The surface this binder had to cover poses a mixed chemical problem. Much of it is greasy, lined with leucine, methionine, isoleucine and phenylalanine side chains, but charged and polar groups interrupt it: Asp16, His21, His35 and Arg80, along with loop backbone that can hydrogen-bond. A binder needs to bury the greasy parts without stranding the polar ones. The target was the putative N-acetyltransferase YsnE from Alphaproteobacteria, and the binder was a 67-residue, three-helix minibinder. Structures and binding effects alike were computed with a model, not measured.

Target sequence: MITIETLTEPTPGFADLVETHTTFCDGTAPPESCHRLPISALFTPDLTVWTASENGTLYGMGAMKALSDTEGEIKSMHTRAAARGKGIARILLETIIQEARRRGYTGLWLETGVHPDFAAARALYTAFGFTETGPFGSYTRDPHSVFMTLDLTADSKAKAHT

Starting binder, the first incumbent: MKTQEEKDRERDRELMKIYGKLLREAVKRGDYEEYIEIAFDAYNRFKTPEAKMYALMLMLEGIERLQ

A model of the two together, with the target as the first chain:
Amino acid sequence: MITIETLTEPTPGFADLVETHTTFCDGTAPPESCHRLPISALFTPDLTVWTASENGTLYGMGAMKALSDTEGEIKSMHTRAAARGKGIARILLETIIQEARRRGYTGLWLETGVHPDFAAARALYTAFGFTETGPFGSYTRDPHSVFMTLDLTADSKAKAHT
Amino acid sequence: MKTQEEKDRERDRELMKIYGKLLREAVKRGDYEEYIEIAFDAYNRFKTPEAKMYALMLMLEGIERLQ
């Protein structure tokens, strides 16, 4: 069984752990190699992160960033190669869309790649009803990027009857 | 006398040194797919909640570097 969890708050001891690890890295590696993200990077009010696990093993994650009170961006979608055939990306995407609808969002947006390596991701998004669009938010046109959107205001009236 | 939680915390801190080295090598190669895989492995090896959360932070950073 696949379990989806939402990151809601930092665990005790996390701040101390980050500080200790950062101190270790400063003596051995460049700053950009030591992951100096603030603790709040995981818990900003505009970012929601989900994890997908099976039998206690983490296989995937995904996030949604609030672009406005009514629009969200899907970000940080990733599933391990070892998770192929488990439906992890589908379940994460279903979960994100359900939460976007619960919030009353009117649309979801994402950026992905044009390269054939991203064809599976584009196919998954297309199967969920995403369509191509132009750049959104702070994005600009980029020949290597595909932008997609899902209109949440038009509830699907067509059900899978088969 | 150490509790199981204290033993797990010590074990995870030692593992963080090993994973930190692997992550730095992946960054030197610019290999952020490997970086993300290392972070997933670390998450699944860690016992303590704080170490697991740290691994999630690393996953997010690696994914962002891939764009």

The first candidate carried three substitutions, Tyr35Trp, Leu56Phe and Glu61Met, and was predicted likely to bind tighter than the starting design. On helix 3, the binder's Leu56 had touched target Leu7 and Thr51; Phe56 also reached Val49, Leu58 and Met61. Glu61 had hydrogen-bonded to His35, and Met61 found no lasting partner. Residue 35, on helix 2, had none before or after. The larger aromatic at 56 may have helped by covering more greasy surface, but the binder also shifted, so the gain belongs to the set. All three substitutions were carried forward.

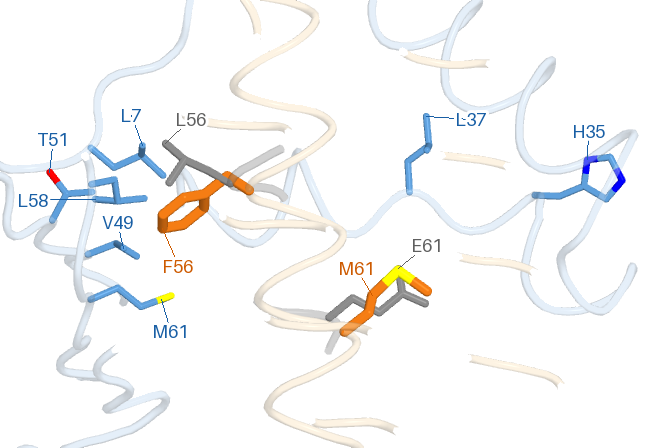
Close-up of Leu56Phe and Glu61Met near target Leu7, His35, Val49 and Met61, with old side chains gray, new ones orange and target residues blue. These views use one predicted model apiece and draw its polar contacts as dashes; only those that persist from model to model count as bonds in the text.

The next candidate combined Tyr43Glu, Tyr54Thr and Met57Ile. In summary, a large predicted setback. Tyr43, on helix 2, had lain against target Leu58, and Glu43 stayed there. On helix 3, Tyr54 had touched Thr20, His21 and Phe24, while Thr54 kept only His21. Met57 had spanned His21, Leu37, Pro38 and Ile39; Ile57 met Ile39 and Leu42. A charged group against greasy Leu58 is a plausible cost, though the three changes cannot be separated. The incumbent stayed.

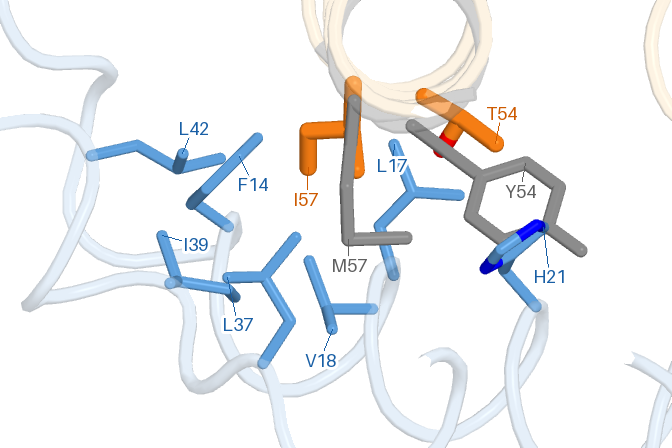
Close-up of Met57Ile and Tyr54Thr, with target Val18, His21, Leu37, Ile39 and Leu42 among the residues drawn.

Arg9Tyr, Arg24Ser and Met53Phe were then tried together, giving a variant modelled as a weaker binder than the incumbent. On helix 1, Arg9 had formed a salt bridge with target Asp16, which Tyr9 replaced with a hydrogen bond. Arg24 had rested on Thr28; Ser24 only grazed Ala29. On helix 3, Phe53 kept Met53's contacts with Leu7, Pro10 and Phe43, and exchanged Leu17 for Phe14 and Leu42. Losing a positive charge opposite Asp16 may have hurt, but no single change can be blamed. None was kept.

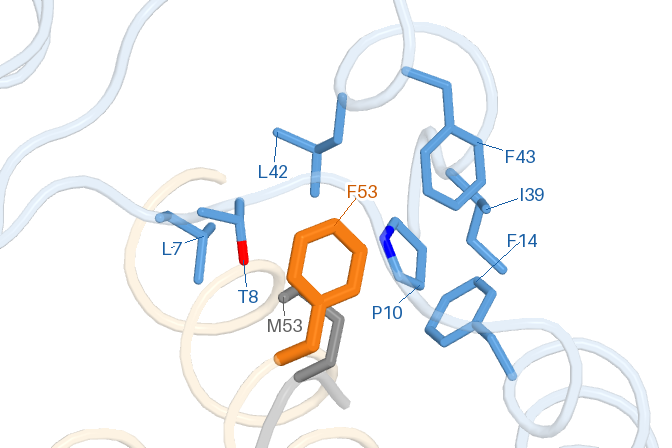
Close-up of Met53Phe beside target Leu7, Pro10, Phe14, Leu42 and Phe43.

Met61Glu was a single substitution on helix 3, and against the target it was predicted to perform better than the incumbent. Met61 had lacked a steady partner, whereas Glu61 lay against His35. An acid probably suits this polar, histidine-bearing edge better than a greasy side chain does. Contacts also moved on helix 1, where Leu23 and Arg24 both turned to Pro30. The substitution was carried forward, restoring the starting residue.

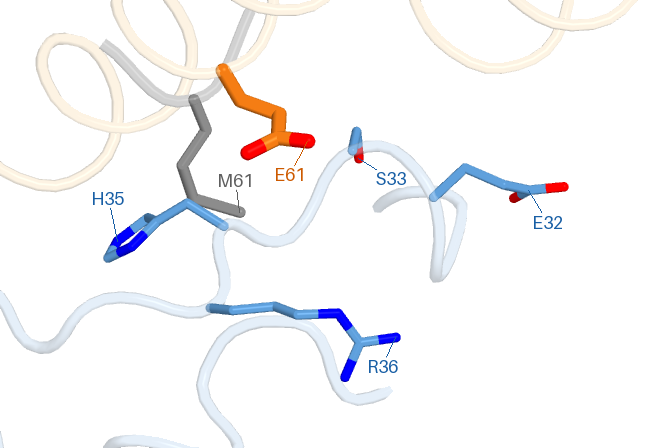
Close-up of Met61Glu with target Glu32, Ser33, His35 and Arg36.

Gly20Leu, Met53Gln, Phe56Leu and Met59Leu came next as a set, and there was reason to expect stronger binding from the model's verdict. On helix 1, Gly20 had only brushed the target; Leu20 settled against His21 and Phe24. On helix 3, Met53 had touched Phe14, Ile39 and Phe43. Gln53 hydrogen-bonded to Thr11 and to the backbone of Glu9 and Thr11, while still touching Pro10, Phe14 and Phe43. Leu56 gave up Val49 and Leu58 but gained Leu42, and residue 59 moved from Leu58 to Met61. An amide at 53 can satisfy polar loop groups that methionine cannot, a likely contributor. The binder shifted again, so credit stays shared. All four substitutions were carried forward.

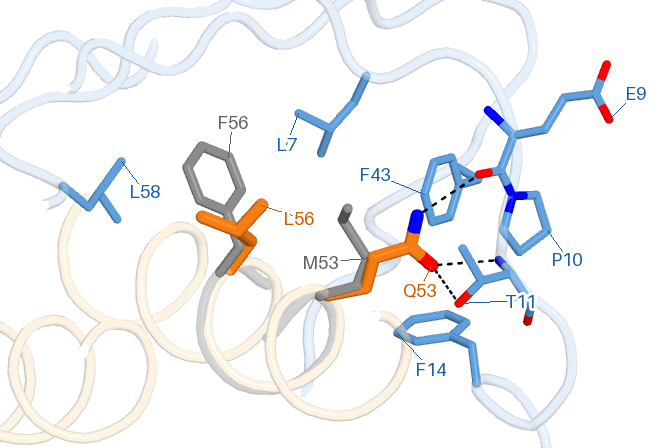
Close-up of Met53Gln and Phe56Leu near target Leu7, Glu9, Thr11, Phe14 and Phe43, with the old binder laid onto the new pose.

Leu59Glu was evaluated alone, and the predicted call was strongly unfavorable. Leu59, on helix 3, had rested on target Met61, and Glu59 still touched it. The likely problem was a charge placed against a greasy side chain. Leu56 also lost its contact with Met61. The incumbent stayed.

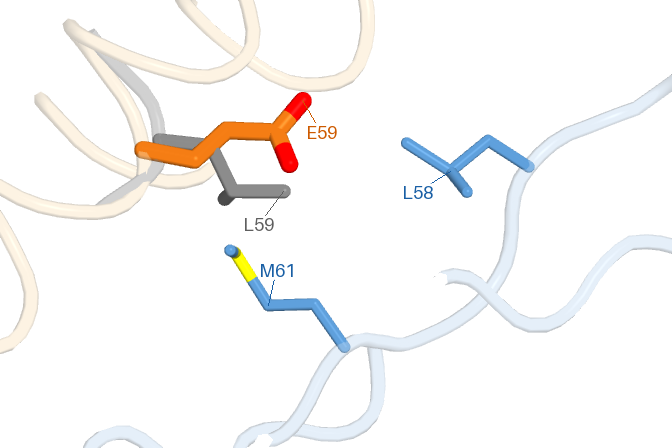
Close-up of Leu59Glu against target Leu58 and Met61.

A candidate with Val27Ala, Tyr32Trp, Leu56Ile and Ile63Met was predicted likely to be a looser binder than the incumbent. Val27, on helix 1, had covered His35 and Leu37; Ala27 reached neither. Residue 32, on helix 2, had little contact either way. On helix 3, Ile56 kept Leu7 but lost Leu42, Thr51 and Met61, while Met63 retained its predecessor's contacts with Met61, Ser76 and His78. Reduced greasy coverage at 27 and 56 fits the result, though the two were not tested apart. None was kept.

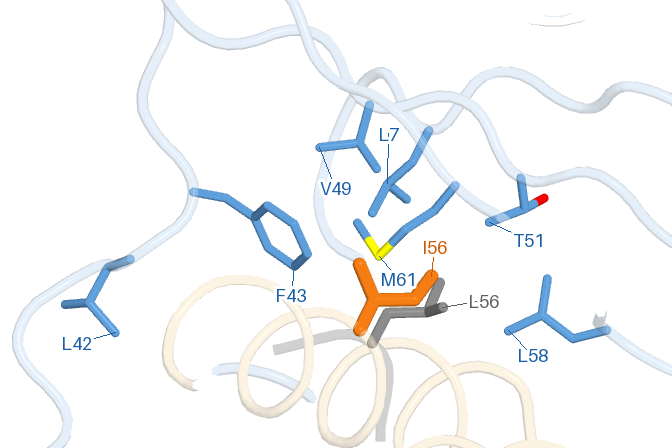
Close-up of Leu56Ile amid target Leu7, Leu42, Thr51, Leu58 and Met61.

Next came Leu59Ile, Arg65Asp and Leu66Val, all on helix 3. In summary, a predicted setback. Ile59 held the contact with target Met61. Arg65 had lain on Pro38, while Asp65 hydrogen-bonded to His35. Residue 66 went from grazing His78 to grazing Phe118, and Met57 lost Ile39. These contacts do not show which change was costly. The incumbent stayed.

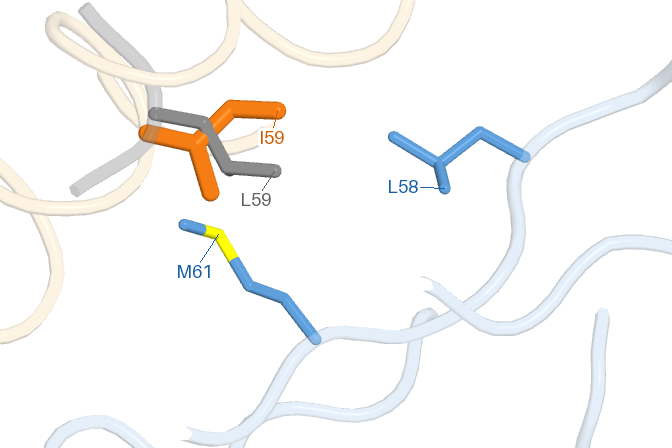
Close-up of Leu59Ile with target Leu58 and Met61.

Trp35Tyr, a single substitution on helix 2, gave a variant predicted to be no different from the incumbent in binding. Trp35 had rested on target Leu37 and Pro38; Tyr35 touched His35 and Leu37 only lightly. Small gains elsewhere, such as Glu61 meeting His35, may have offset that. Tryptophan stayed.

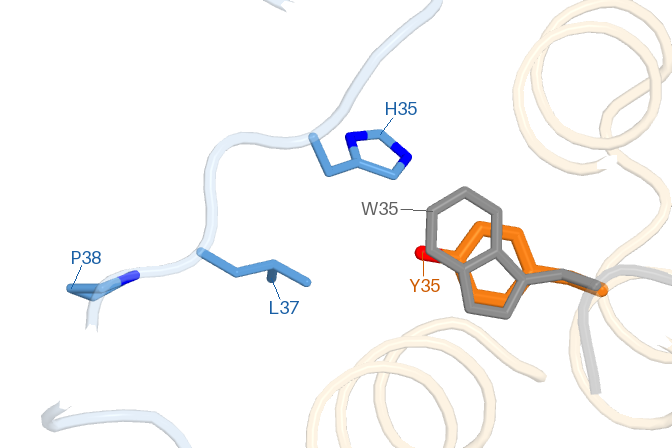
Close-up of Trp35Tyr near target His35, Leu37 and Pro38.

Lys28Leu, Ala51Val and Met57His were tried together, and against the target the candidate was predicted to perform far worse than the incumbent. Residue 28, on helix 1, had no steady contact before or after, and residue 51, on helix 3, only skimmed Leu17 both times. Met57 had covered Val18 and Ile39. His57 instead touched Phe14 and hydrogen-bonded to the backbone of Ser40. Trading greasy contact for a polar one is the likeliest cost, though not an isolated one. None was kept.

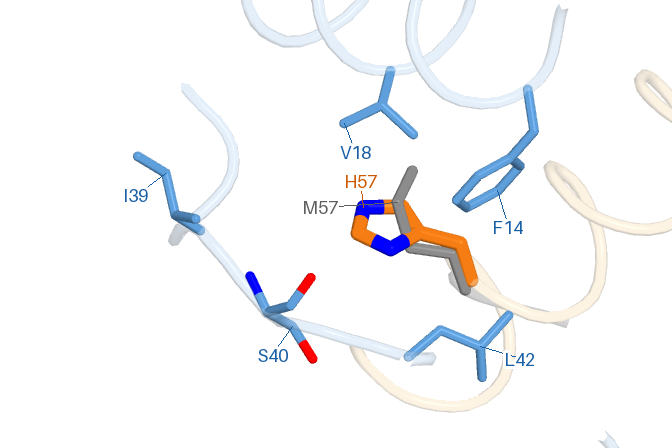
Close-up of Met57His with target Phe14, Val18, Ile39, Ser40 and Leu42.

Tyr43Ile was tested alone on helix 2, and there was reason to expect weaker binding from the prediction. Both side chains touched target Leu58. Isoleucine is greasy but smaller and lacks the aromatic ring, so it probably covered Leu58 less well. Tyrosine stayed.

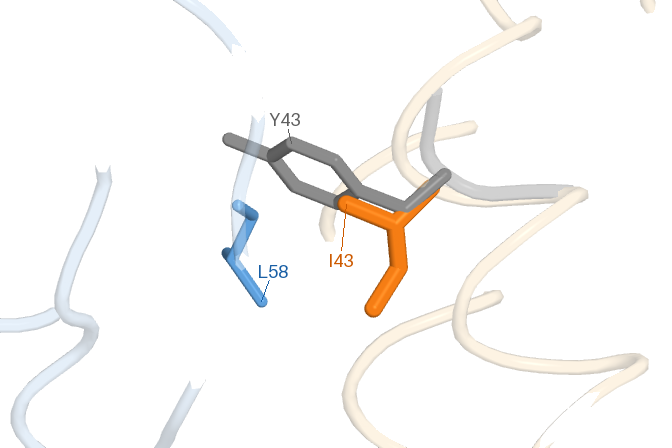
Close-up of Tyr43Ile against target Leu58.

Met57Asn was evaluated alone on helix 3, and the predicted call was strongly unfavorable. Asn57 gave up target Val18 and Ile39 for Leu42, touching it and hydrogen-bonding to its backbone. That bond apparently did not repay the loss of a long, greasy side chain. Ile63 also lost Met61. Methionine stayed.

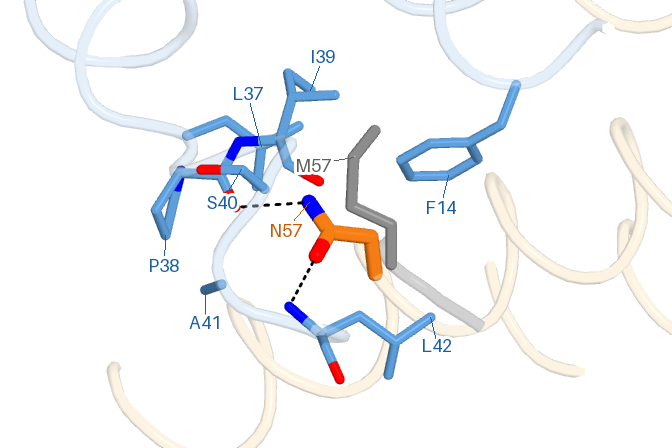
Close-up of Met57Asn among target Phe14, Leu37, Ile39, Ser40 and Leu42.

A helix 3 set of Glu50Gln, Leu56Met, Leu59Ile and Ile63Val was predicted likely to be far looser than the incumbent. Gln50 preserved every contact of Glu50, including the hydrogen bond from its own backbone to target Thr11. Met56 kept Leu7 and gained Leu58 but lost Leu42, Thr51 and Met61. Ile59 held Met61, while Val63 lost it, keeping Ser76 and His78. Thinner greasy cover over Met61 is a reasonable suspicion, shared among the changes. None was kept.

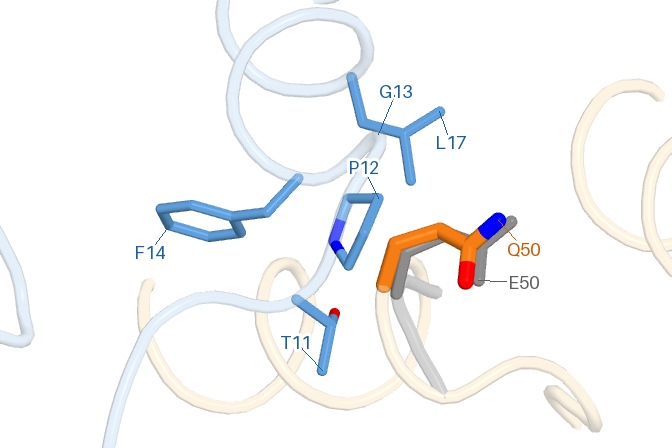
Close-up of Glu50Gln with target Thr11, Pro12, Gly13, Phe14 and Leu17.

Pro49Val, Leu59Phe, Glu61Arg and Glu64Gly, again all on helix 3, followed. In summary, a large predicted setback. Pro49's contact with target Thr11 faded, and Phe59 lost Met61. Glu61 had touched Pro38 and Ile39 and hydrogen-bonded to Ser40's side chain and backbone; Arg61 met only Leu37. Gly64 lost slight contacts with Ser40, Lys75 and Ser76. The lost hydrogen bonds at 61 may have mattered, but so may the rest. The incumbent stayed.

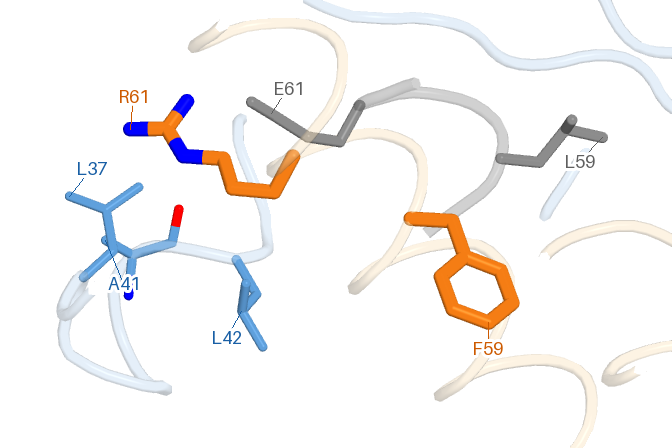
Close-up of Glu61Arg and Leu59Phe near target Leu37, Ala41 and Leu42, with the old binder laid onto the new pose.

Glu37Arg, Leu58Asn, Leu60Ala and Gln67Phe together gave a variant modelled as a far weaker binder than the incumbent. The model could not place it reliably, so its new contacts cannot be read. Before the change, Glu37 on helix 2 had formed a salt bridge with target Arg80, and Leu60 on helix 3 had covered Ser40, Leu42 and Met61. Residues 58 and 67 had contributed little. Arginine facing Arg80 would set like charges together, a plausible part of the loss. None was kept.

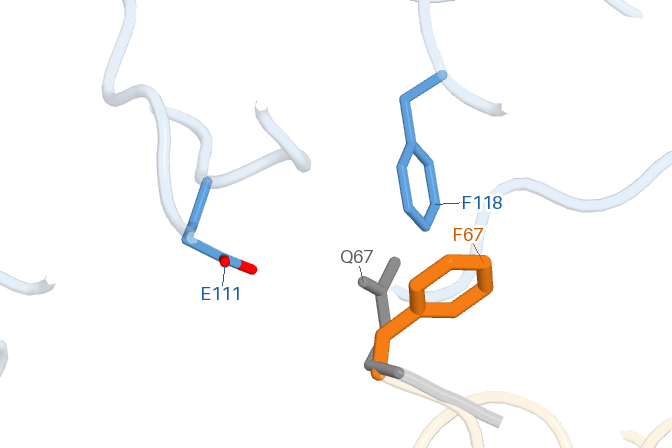
Close-up of Gln67Phe by target Glu111 and Phe118, with the variant laid onto the earlier design's pose.

Tyr54Met was a single substitution on helix 3, and against the target it was predicted to perform on par with the incumbent. Tyr54 had touched Leu17 and His21 and hydrogen-bonded to His21. Met54 lost that bond but added Val18. Greasy contact may have compensated for the polar loss, even as Met16 and Leu20 gave up some helix 1 contacts. Tyrosine stayed.

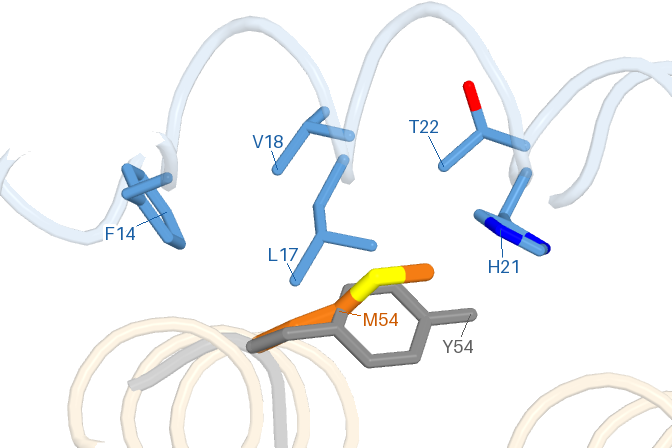
Close-up of Tyr54Met with target Phe14, Leu17, Val18, His21 and Thr22.

The overall best was therefore the candidate that introduced Leu20, Gln53, Leu56 and Leu59. It differed from the starting design by Gly20Leu, Tyr35Trp, Met53Gln and Met59Leu, since positions 56 and 61 had returned to their original residues. It was predicted to bind far better than the start.

Final binder: MKTQEEKDRERDRELMKIYLKLLREAVKRGDYEEWIEIAFDAYNRFKTPEAKQYALMLLLEGIERLQ

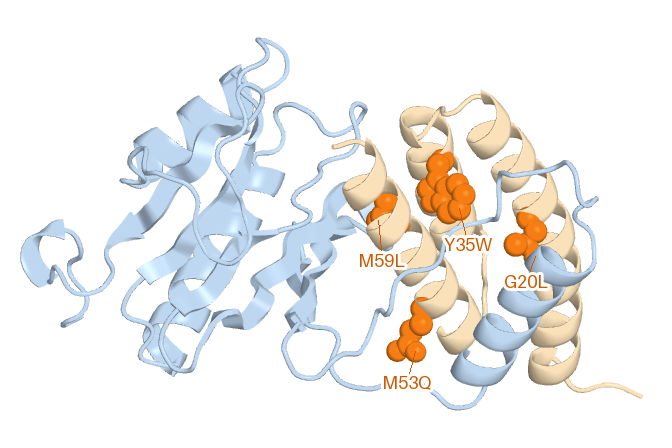
The whole final complex, with the target pale blue, the binder pale orange and the side chains that differ from the start shown as orange spheres.

For this target, the predictions favored a greasy core on helix 3 with polar groups placed where the surface calls for them. Position 57 wanted methionine against Val18 and Ile39: asparagine alone was costly, and histidine and isoleucine appeared only in losing sets. Position 59 wanted leucine on Met61. Glutamate alone was strongly disfavored there, while isoleucine and phenylalanine fared poorly only in combinations. Leucine at 56 looked sound, although phenylalanine had also been part of an improvement. On helix 2, position 43 favored tyrosine over isoleucine against Leu58, and a charge there looked risky.

Polar side chains earned their place near matching groups. Glutamate beat methionine at 61, beside His35 and Ser40. Glutamine at 53, facing the loop around Thr11, arrived within an improving set, as did leucine at 20, by His21 and Phe24. Glu37 was worth keeping opposite Arg80, though its replacement was never tested alone. Positions 35 and 54 were more forgiving: tryptophan or tyrosine served at the first, tyrosine or methionine at the second. Above all, the predictions advised against putting charged or small polar side chains where the binder covers Met61, Val18 and Ile39, even when some contact or a new hydrogen bond remains.